Client: The site on this RNA 2',3'-cyclic phosphodiesterase from Edaphobacter mixes positive charges, aromatic rings and a proline-containing loop. How does a nanobody satisfy them all?

Target: MKMRLFVGIALDPALTDALKRLTASLRRAGDGLRWSSPESWHITLQFLGATDPQCYESLLARLSEIHRPPLAIHLGVPDVFERAGVFHIGVLPSQHLTALERHVVAATALCGIRPEDHPYHPHITLVRSKGHEGRRGLHALLEHLHSPHTLPSFTAHEFLLYQSLPTPTGSRYEIRARFPLSSPPAQ

Starting nanobody: QVQLVESGGGSVQAGGSLRLSCAASGQINSKYILGWFRQAPGKEREGVAALDAATESGYYADSVKGRFTVSLDNAKNTVYLQMNSLKPEDTALYYCAAQELPPFNQDQFDDYDYWGQGTQVTVSA

Predicted starting complex, target first:
């Protein structure tokens, strides 16, 4: 059976708690917006799509060969991806994050996954909208935020292979594998 | 552009079975999430099942888990909801729904754009 998969990084508890407080301060009943649940928050490294069992086994093997150090994650500003209708918190790019993303893309390419043909924009999706009225709601969220909104940084010690599962009310994620981030052995 | 038409509703005694069909006029391809919803009199519409068209993974609300099965017949472009061991509380108007996943954030799904008109299911004690 095929699985819808992506590679990503989970948030630590402190950032999760800060984002819970932030979103609670913005959220209104009946606002016509789709608020992501805290259990779904993550930073995507690469979306893989529907994957057959043979490719899945190859992914496990190839991703486990990545040896990269623990990764500092620093949050940027809230913003909206206009075309997609997504309100998000940006993740500041860094040499280590960029390198990890490239290693993941290279590993999955060996499994037959074609890389996306647009620049990598690391972020945390918080809210989605539909239509013109929903889009105005997303921009209203930006106007209610004080800048800077300081969100805690954290260090990621692993990256994850997630399965995306549909529910009647939205996506649910299950972790299929964990891949540690640690210093390579001394030579 | 997908149009959805449900059929297969009707009256049945408790413990019985029904199979709902949802015929789609547009191609249901690997980018779609398919859902079944129901609305009982005086209640809000609730989701009962979802299916990822590409993986055929199905999800079920706790109230129907083990009794209902969602499936897709690609050749007929039709989504099914098999309902077994029906209970009076399953009485509702049942809707089929569909959503094409966006080109970005395909890991994120939270709403349906395409809806059918509904088909009535009535379960007698």
């Amino acid at each position: 059976m095929k699985m819808r998969l992506f590679v990503g990084i989970a948030l630590d508890p402190a950032l999760t708690d800060a984002l819970k407080r932030l979103t609670a301060s913005l959220r209104r009943a009946g606002d016509g917006l789709r608020w992501s649940s805290p259990e779904s928050w993550h930073i995507t490294l690469q979306f893989l799509g529907a994957t057959d069992p043979q490719c899945y086994e190859s992914l496990l093997a190839r991703l486990s060969e990545i040896h990269r150090p623990p990764l500092a994650i620093h949050l940027g500003v809230p913003d909206v991806f206009e075309r997609a209708g997504v309100f998000h918190i940006g993740v500041l790019p860094s040499q280590h994050l960029t390198a990890l993303e490239r290693h993941v893309v290279a590993a999955t390419a060996l499994c037959g996954i074609r890389p996306e043909d647009h620049p990598y924009h690391p972020h945390i999706t918080l809210v989605r909208s539909k239509g013109h009225e929903g889009r105005r709601g997303l921009h209203a969220l930006l106007e209610h935020l004080h800048s800077p909104h300081t969100l805690p940084s954290f260090t990621a010690h692993e990256f994850l292979l997630y399965q995306s599962l549909p529910t009647p009310t939205g996506s649910r994620y299950e972790i299929r594998a964990r891949f540690p981030l640690s210093s390579p052995p001394a030579q | 552009q997908v149009q959805l038409v449900e059929s297969g509703g009707g009256s049945v005694q408790a413990g019985g079975s029904l199979r709902l069909s949802c015929a789609a006029s547009g191609q249901i391809n690997s980018k779609y999430i398919l859902g079944w919803f129901r609305q009982a009199p005086g209640k809000e519409r609730e989701g009962v099942a979802a299916l990822d068209a590409a993986t055929e993974s199905g999800y079920y609300a706790d109230s129907v888990k083990g009794r209902f099965t969602v499936s897709l017949d690609n050749a007929k472009n039709t989504v099914y909801l098999q309902m077994n061991s029906l209970k009076p509380e399953d009485t509702a108007l049942y809707y089929c729904a569909a959503q094409e996943l966006p080109p970005f954030n395909q890991d994120q799904f939270d709403d349906y754009d395409y809806w059918g008109q509904g088909t009535q299911v009535t379960v007698s004690a």

Consultant: It must balance charge pairing, hydrogen bonding and nonpolar fit. Every structure and outcome here is computed, with designs judged at their predicted interface, and none is measured. Numbering runs sequentially along each chain, not by an antibody scheme.

Client: What does D52->Y/D110->T do to the nanobody?

Consultant: It ranks about level with the start, which remains the working design. In CDR2, Y52 gives up a salt bridge to target R4 but lies against R4 and S164 through P166, hydrogen bonding to S164. In CDR3, T110 loses the salt bridge to target R128. Gains and losses may cancel.

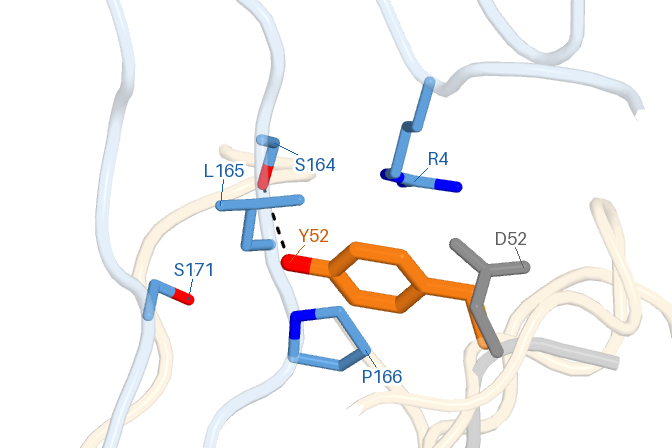
D52->Y beside target R4 and S164 through P166, with the old side chain gray, the new orange and target residues blue. Here and below, any dashes link polar atoms that lie close in one sampled model; some don't hold up in repeat predictions, and the text doesn't count them.

Client: And T55->I/Y59->Q, in CDR2?

Consultant: Predicted binding is essentially unchanged. I55 keeps threonine's contacts with target K2, M3 and A50 but loses R4, while Q59 reaches target P166 as well as T167. Threonine's hydroxyl seems dispensable.

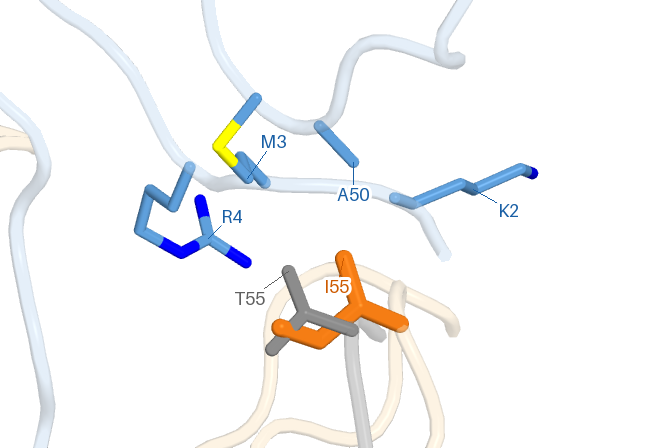
T55->I with target K2, M3, R4 and A50.

Client: What about A50->E/A54->G, also in CDR2?

Consultant: That variant is far less likely to bind, by the model, and has no reliable placement. The nanobody's A50 rests against target P166 and T167, where glutamate may be too large and charged. Glycine could also loosen the loop, so the cause is unresolved.

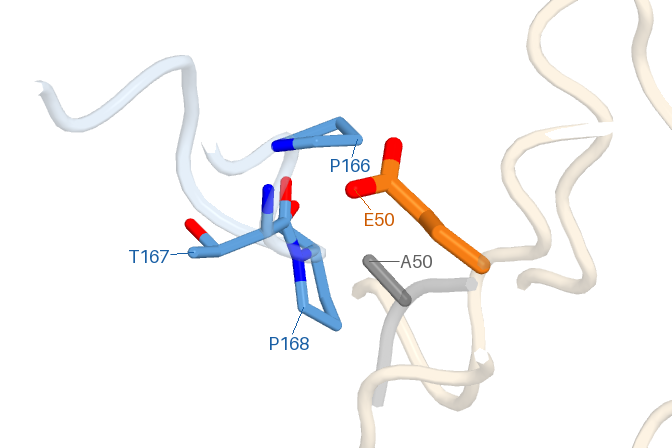
Nanobody A50->E with target P166, T167 and P168.

Client: How does D110->R/Y112->D fare in CDR3?

Consultant: It ranks neither higher nor lower to speak of. R110 forfeits the salt bridge to target R128 and approaches the like-charged R34, while D112 only grazes target G131 and R135. The nanobody shifts, perhaps accommodating the charge reversal.

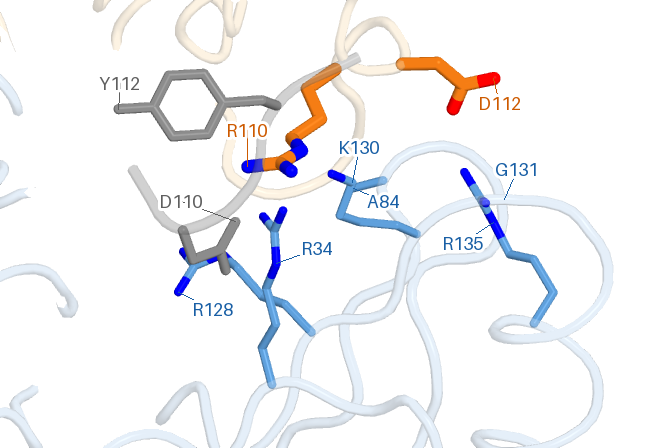
D110->R/Y112->D, the old binder overlaid on the new pose, near target R34, R128, K130 and R135.

Client: And I33->D/A54->E?

Consultant: This is expected to be a much weaker binder, with no dependable pose. I33, in CDR1, ordinarily covers target P166, and aspartate is a poor partner for a proline ring. A54 hardly meets the target, but its substitution could contribute too.

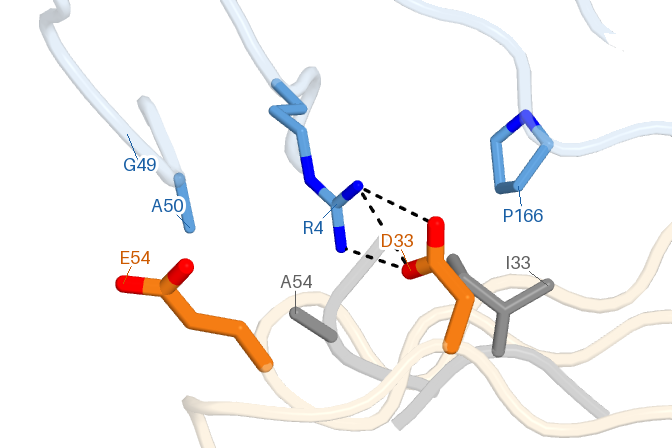
I33->D/A54->E with target R4, G49, A50 and P166.

Client: What happens with T55->N/S57->N in CDR2?

Consultant: It ranks far worse. N55 hydrogen bonds to the backbone of target K2 but leaves M3, R4 and A50, and position 57 stays peripheral. Farther away, the nanobody's D107 loses target F6, F47 and S171. One new hydrogen bond apparently cannot repay that disruption.

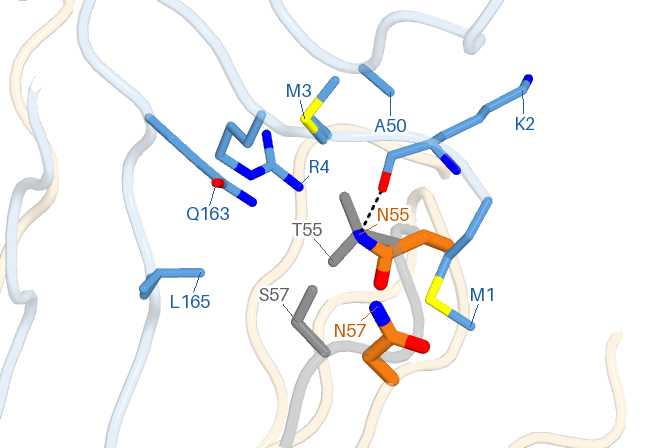
T55->N/S57->N near target M1 through R4 and A50.

Client: What about N105->W in CDR3?

Consultant: The ranking hardly moves. Asparagine only skims target V86, H123, T125 and R128, whereas tryptophan lies against F81 and A84. Meanwhile the nanobody's D107 and D110 lose contacts with target S171 and R34, respectively, possibly offsetting that gain.

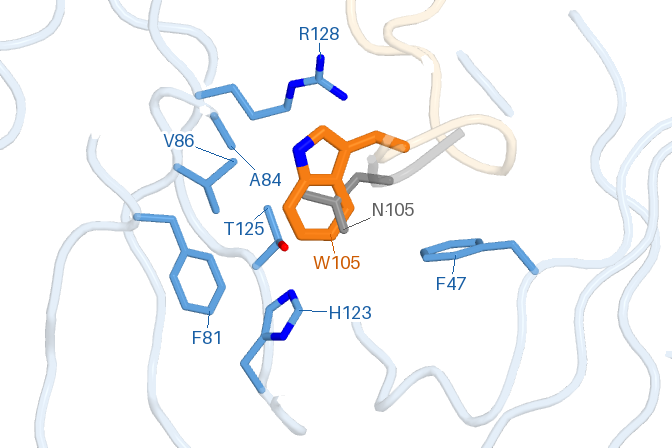
N105->W among target F81, A84, V86, H123, T125 and R128.

Client: And F104->I/N105->D?

Consultant: It is predicted to bind more tightly and becomes the working design. F104 touches target H118, while I104 settles against F81, A84 and H123. D105 hydrogen bonds to target H123 and T125 and forms a salt bridge with R128. A nonpolar side chain and a carboxylate each seem to find suitable partners, though neither can be credited alone.

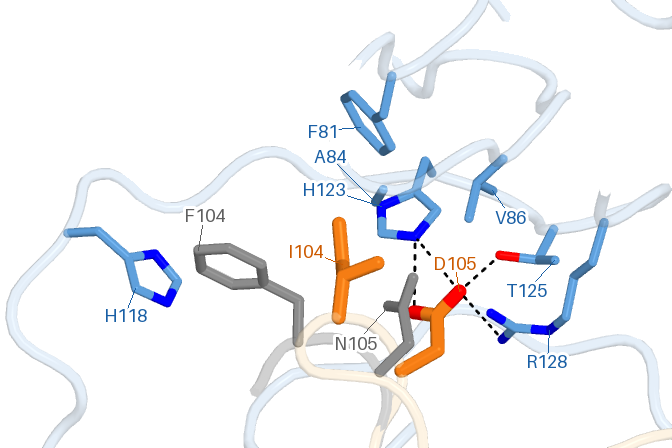
F104->I/N105->D with target F81, A84, H118, H123, T125 and R128.

Client: What does F109->L do in CDR3?

Consultant: The variant ranks lower. F109 lies along target G170 and S171, with backbone hydrogen bonding to S171. Leucine moves to target R128 and K130 instead, and the nanobody's D107 loses target F6 and F47. The ring probably helps hold this stretch of loop in place.

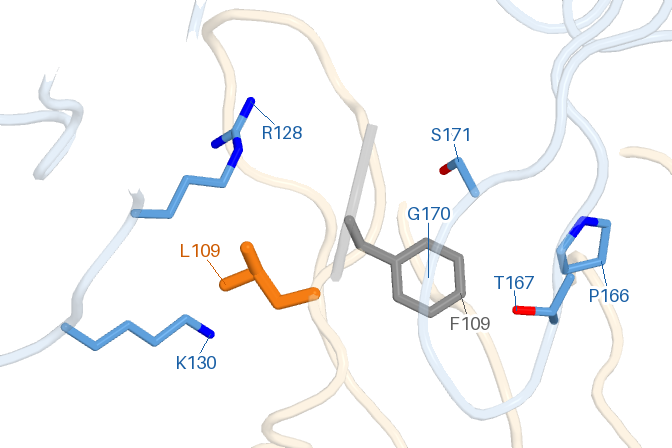
F109->L with target R128, K130, G170 and S171.

Client: And L51->V/Q108->I?

Consultant: Predicted binding is much weaker, and the model cannot place the nanobody with confidence. Isoleucine cannot reproduce the side-chain hydrogen bonding available to Q108, which bonds to target S36. L51, in CDR2, only brushes target P166, but valine might disturb the loop's support.

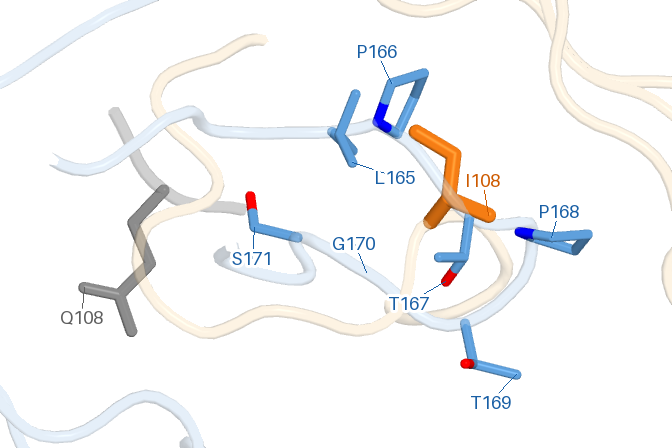
Q108->I, the variant overlaid on the earlier design's pose, beside target L165 through S171.

Client: How about D52->S/D113->R?

Consultant: It ranks far lower, without a trustworthy pose. The substitutions remove D52's salt bridge to target R4 and, in CDR3, D113's to target R34. Arginine also brings positive charge toward target R34 and K130, so electrostatics is a plausible cause.

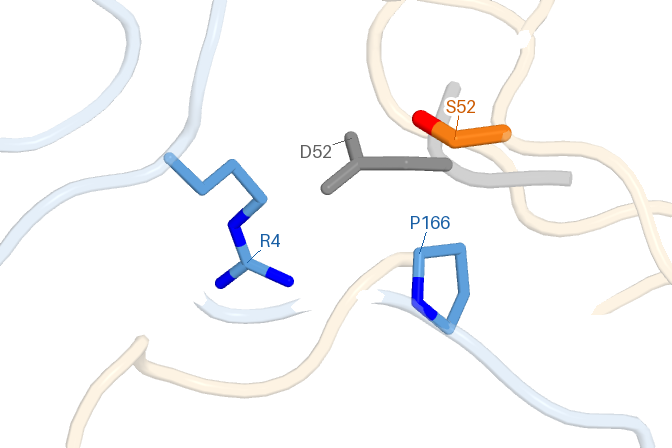
D52->S with target R4 and P166.

Client: And T55->Y alone?

Consultant: The model finds it much less likely to bind and gives no convincing complex. Threonine nestles against target K2, M3, R4 and A50. With isoleucine tolerated and the asparagine variant faring badly, this spot seems to suit a compact side chain branched near the backbone.

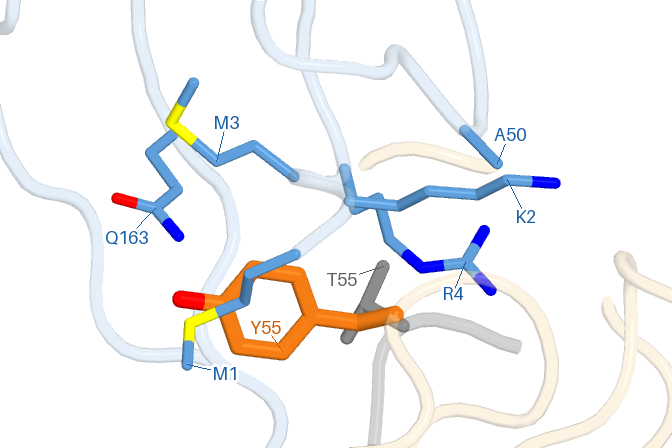
T55->Y with target M1 through R4, A50 and Q163.

Client: What about E56->Q/I104->R?

Consultant: That is expected to be a weaker binder. Position 56, in CDR2, just grazes target M1 either way. R104 abandons target F81, A84 and H123, and neighboring D105 loses its hydrogen bonds to target H123 and T125. A long, charged side chain probably fits this patch poorly.

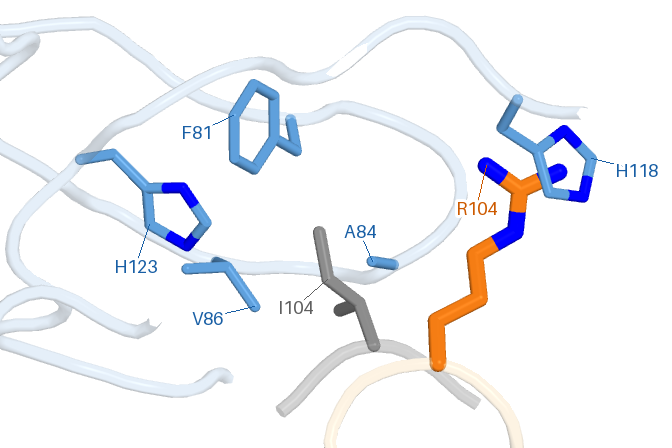
I104->R with target F81, A84, V86, H118 and H123.

Client: And D52->F/Y59->E?

Consultant: It ranks worse. F52 covers target R4 and S164 through P166, with neither aspartate's salt bridge nor tyrosine's hydrogen bond. E59 trades target T167 and P168 for L165, P166 and a salt bridge with R172. Position 52 may need a well-placed polar interaction, though E59 could share the blame.

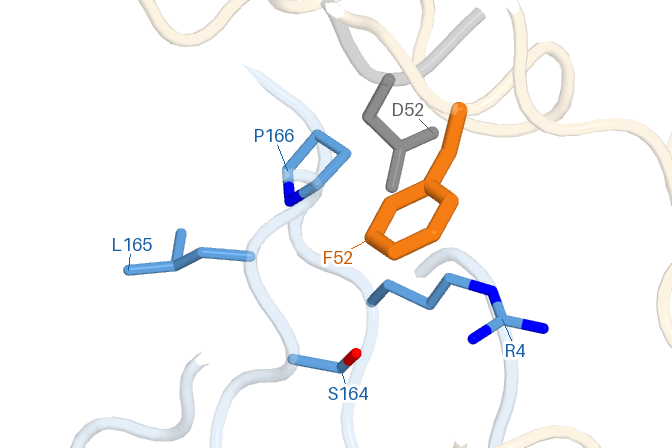
D52->F with target R4, S164, L165 and P166.

Client: What does L51->W do?

Consultant: It ranks higher and becomes the working design. Leucine scarcely reaches target P166, and tryptophan makes no lasting target contact, so any benefit is presumably indirect. The nanobody's Y59 gains target L165 and P166, and F109 gains target R4, but its S30, F37 and A50 lose contacts. These changes do not clearly explain the result.

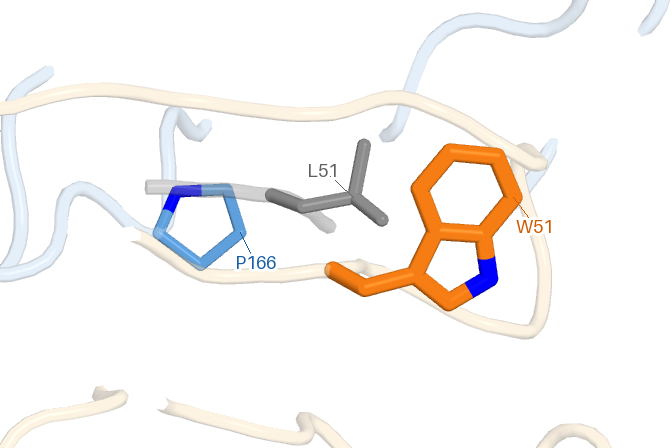
L51->W with target P166.

Client: Which design ranks best overall?

Consultant: The one carrying L51->W/F104->I/N105->D. It ranks far above the start and has a confidently predicted interface.

Final nanobody: QVQLVESGGGSVQAGGSLRLSCAASGQINSKYILGWFRQAPGKEREGVAAWDAATESGYYADSVKGRFTVSLDNAKNTVYLQMNSLKPEDTALYYCAAQELPPIDQDQFDDYDYWGQGTQVTVSA

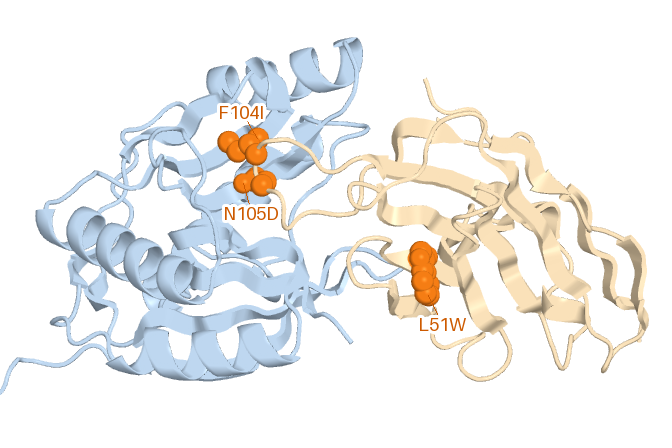
The final complex, target pale blue and binder pale orange, with side chains that differ from the start as orange spheres.

Client: So what does this target want?

Consultant: The predictions favor a CDR3 with nonpolar I104 against target F81 and H123, and acidic D105 bonding to target H123 and T125. They keep the nanobody's D107 by target F6, H42 and F47, a polar Q108, and aromatic F109 by target P166 and S171. Its D110, D111 and D113 face target R128 and K130, although variants replacing D110 hold level.

Elsewhere, they favor the nanobody's I33, small A50 and Y59 along the target's P166 to P168 loop, D52 paired with target R4, compact branched T55 by target K2 and M3, and W51 in an indirect role.

The clearest things to avoid are tyrosine at nanobody position 55 and leucine at 109. Acids at 33 or 50, arginine at 104 or 113, and isoleucine at 108 also look unfavorable, though each appears only alongside another substitution.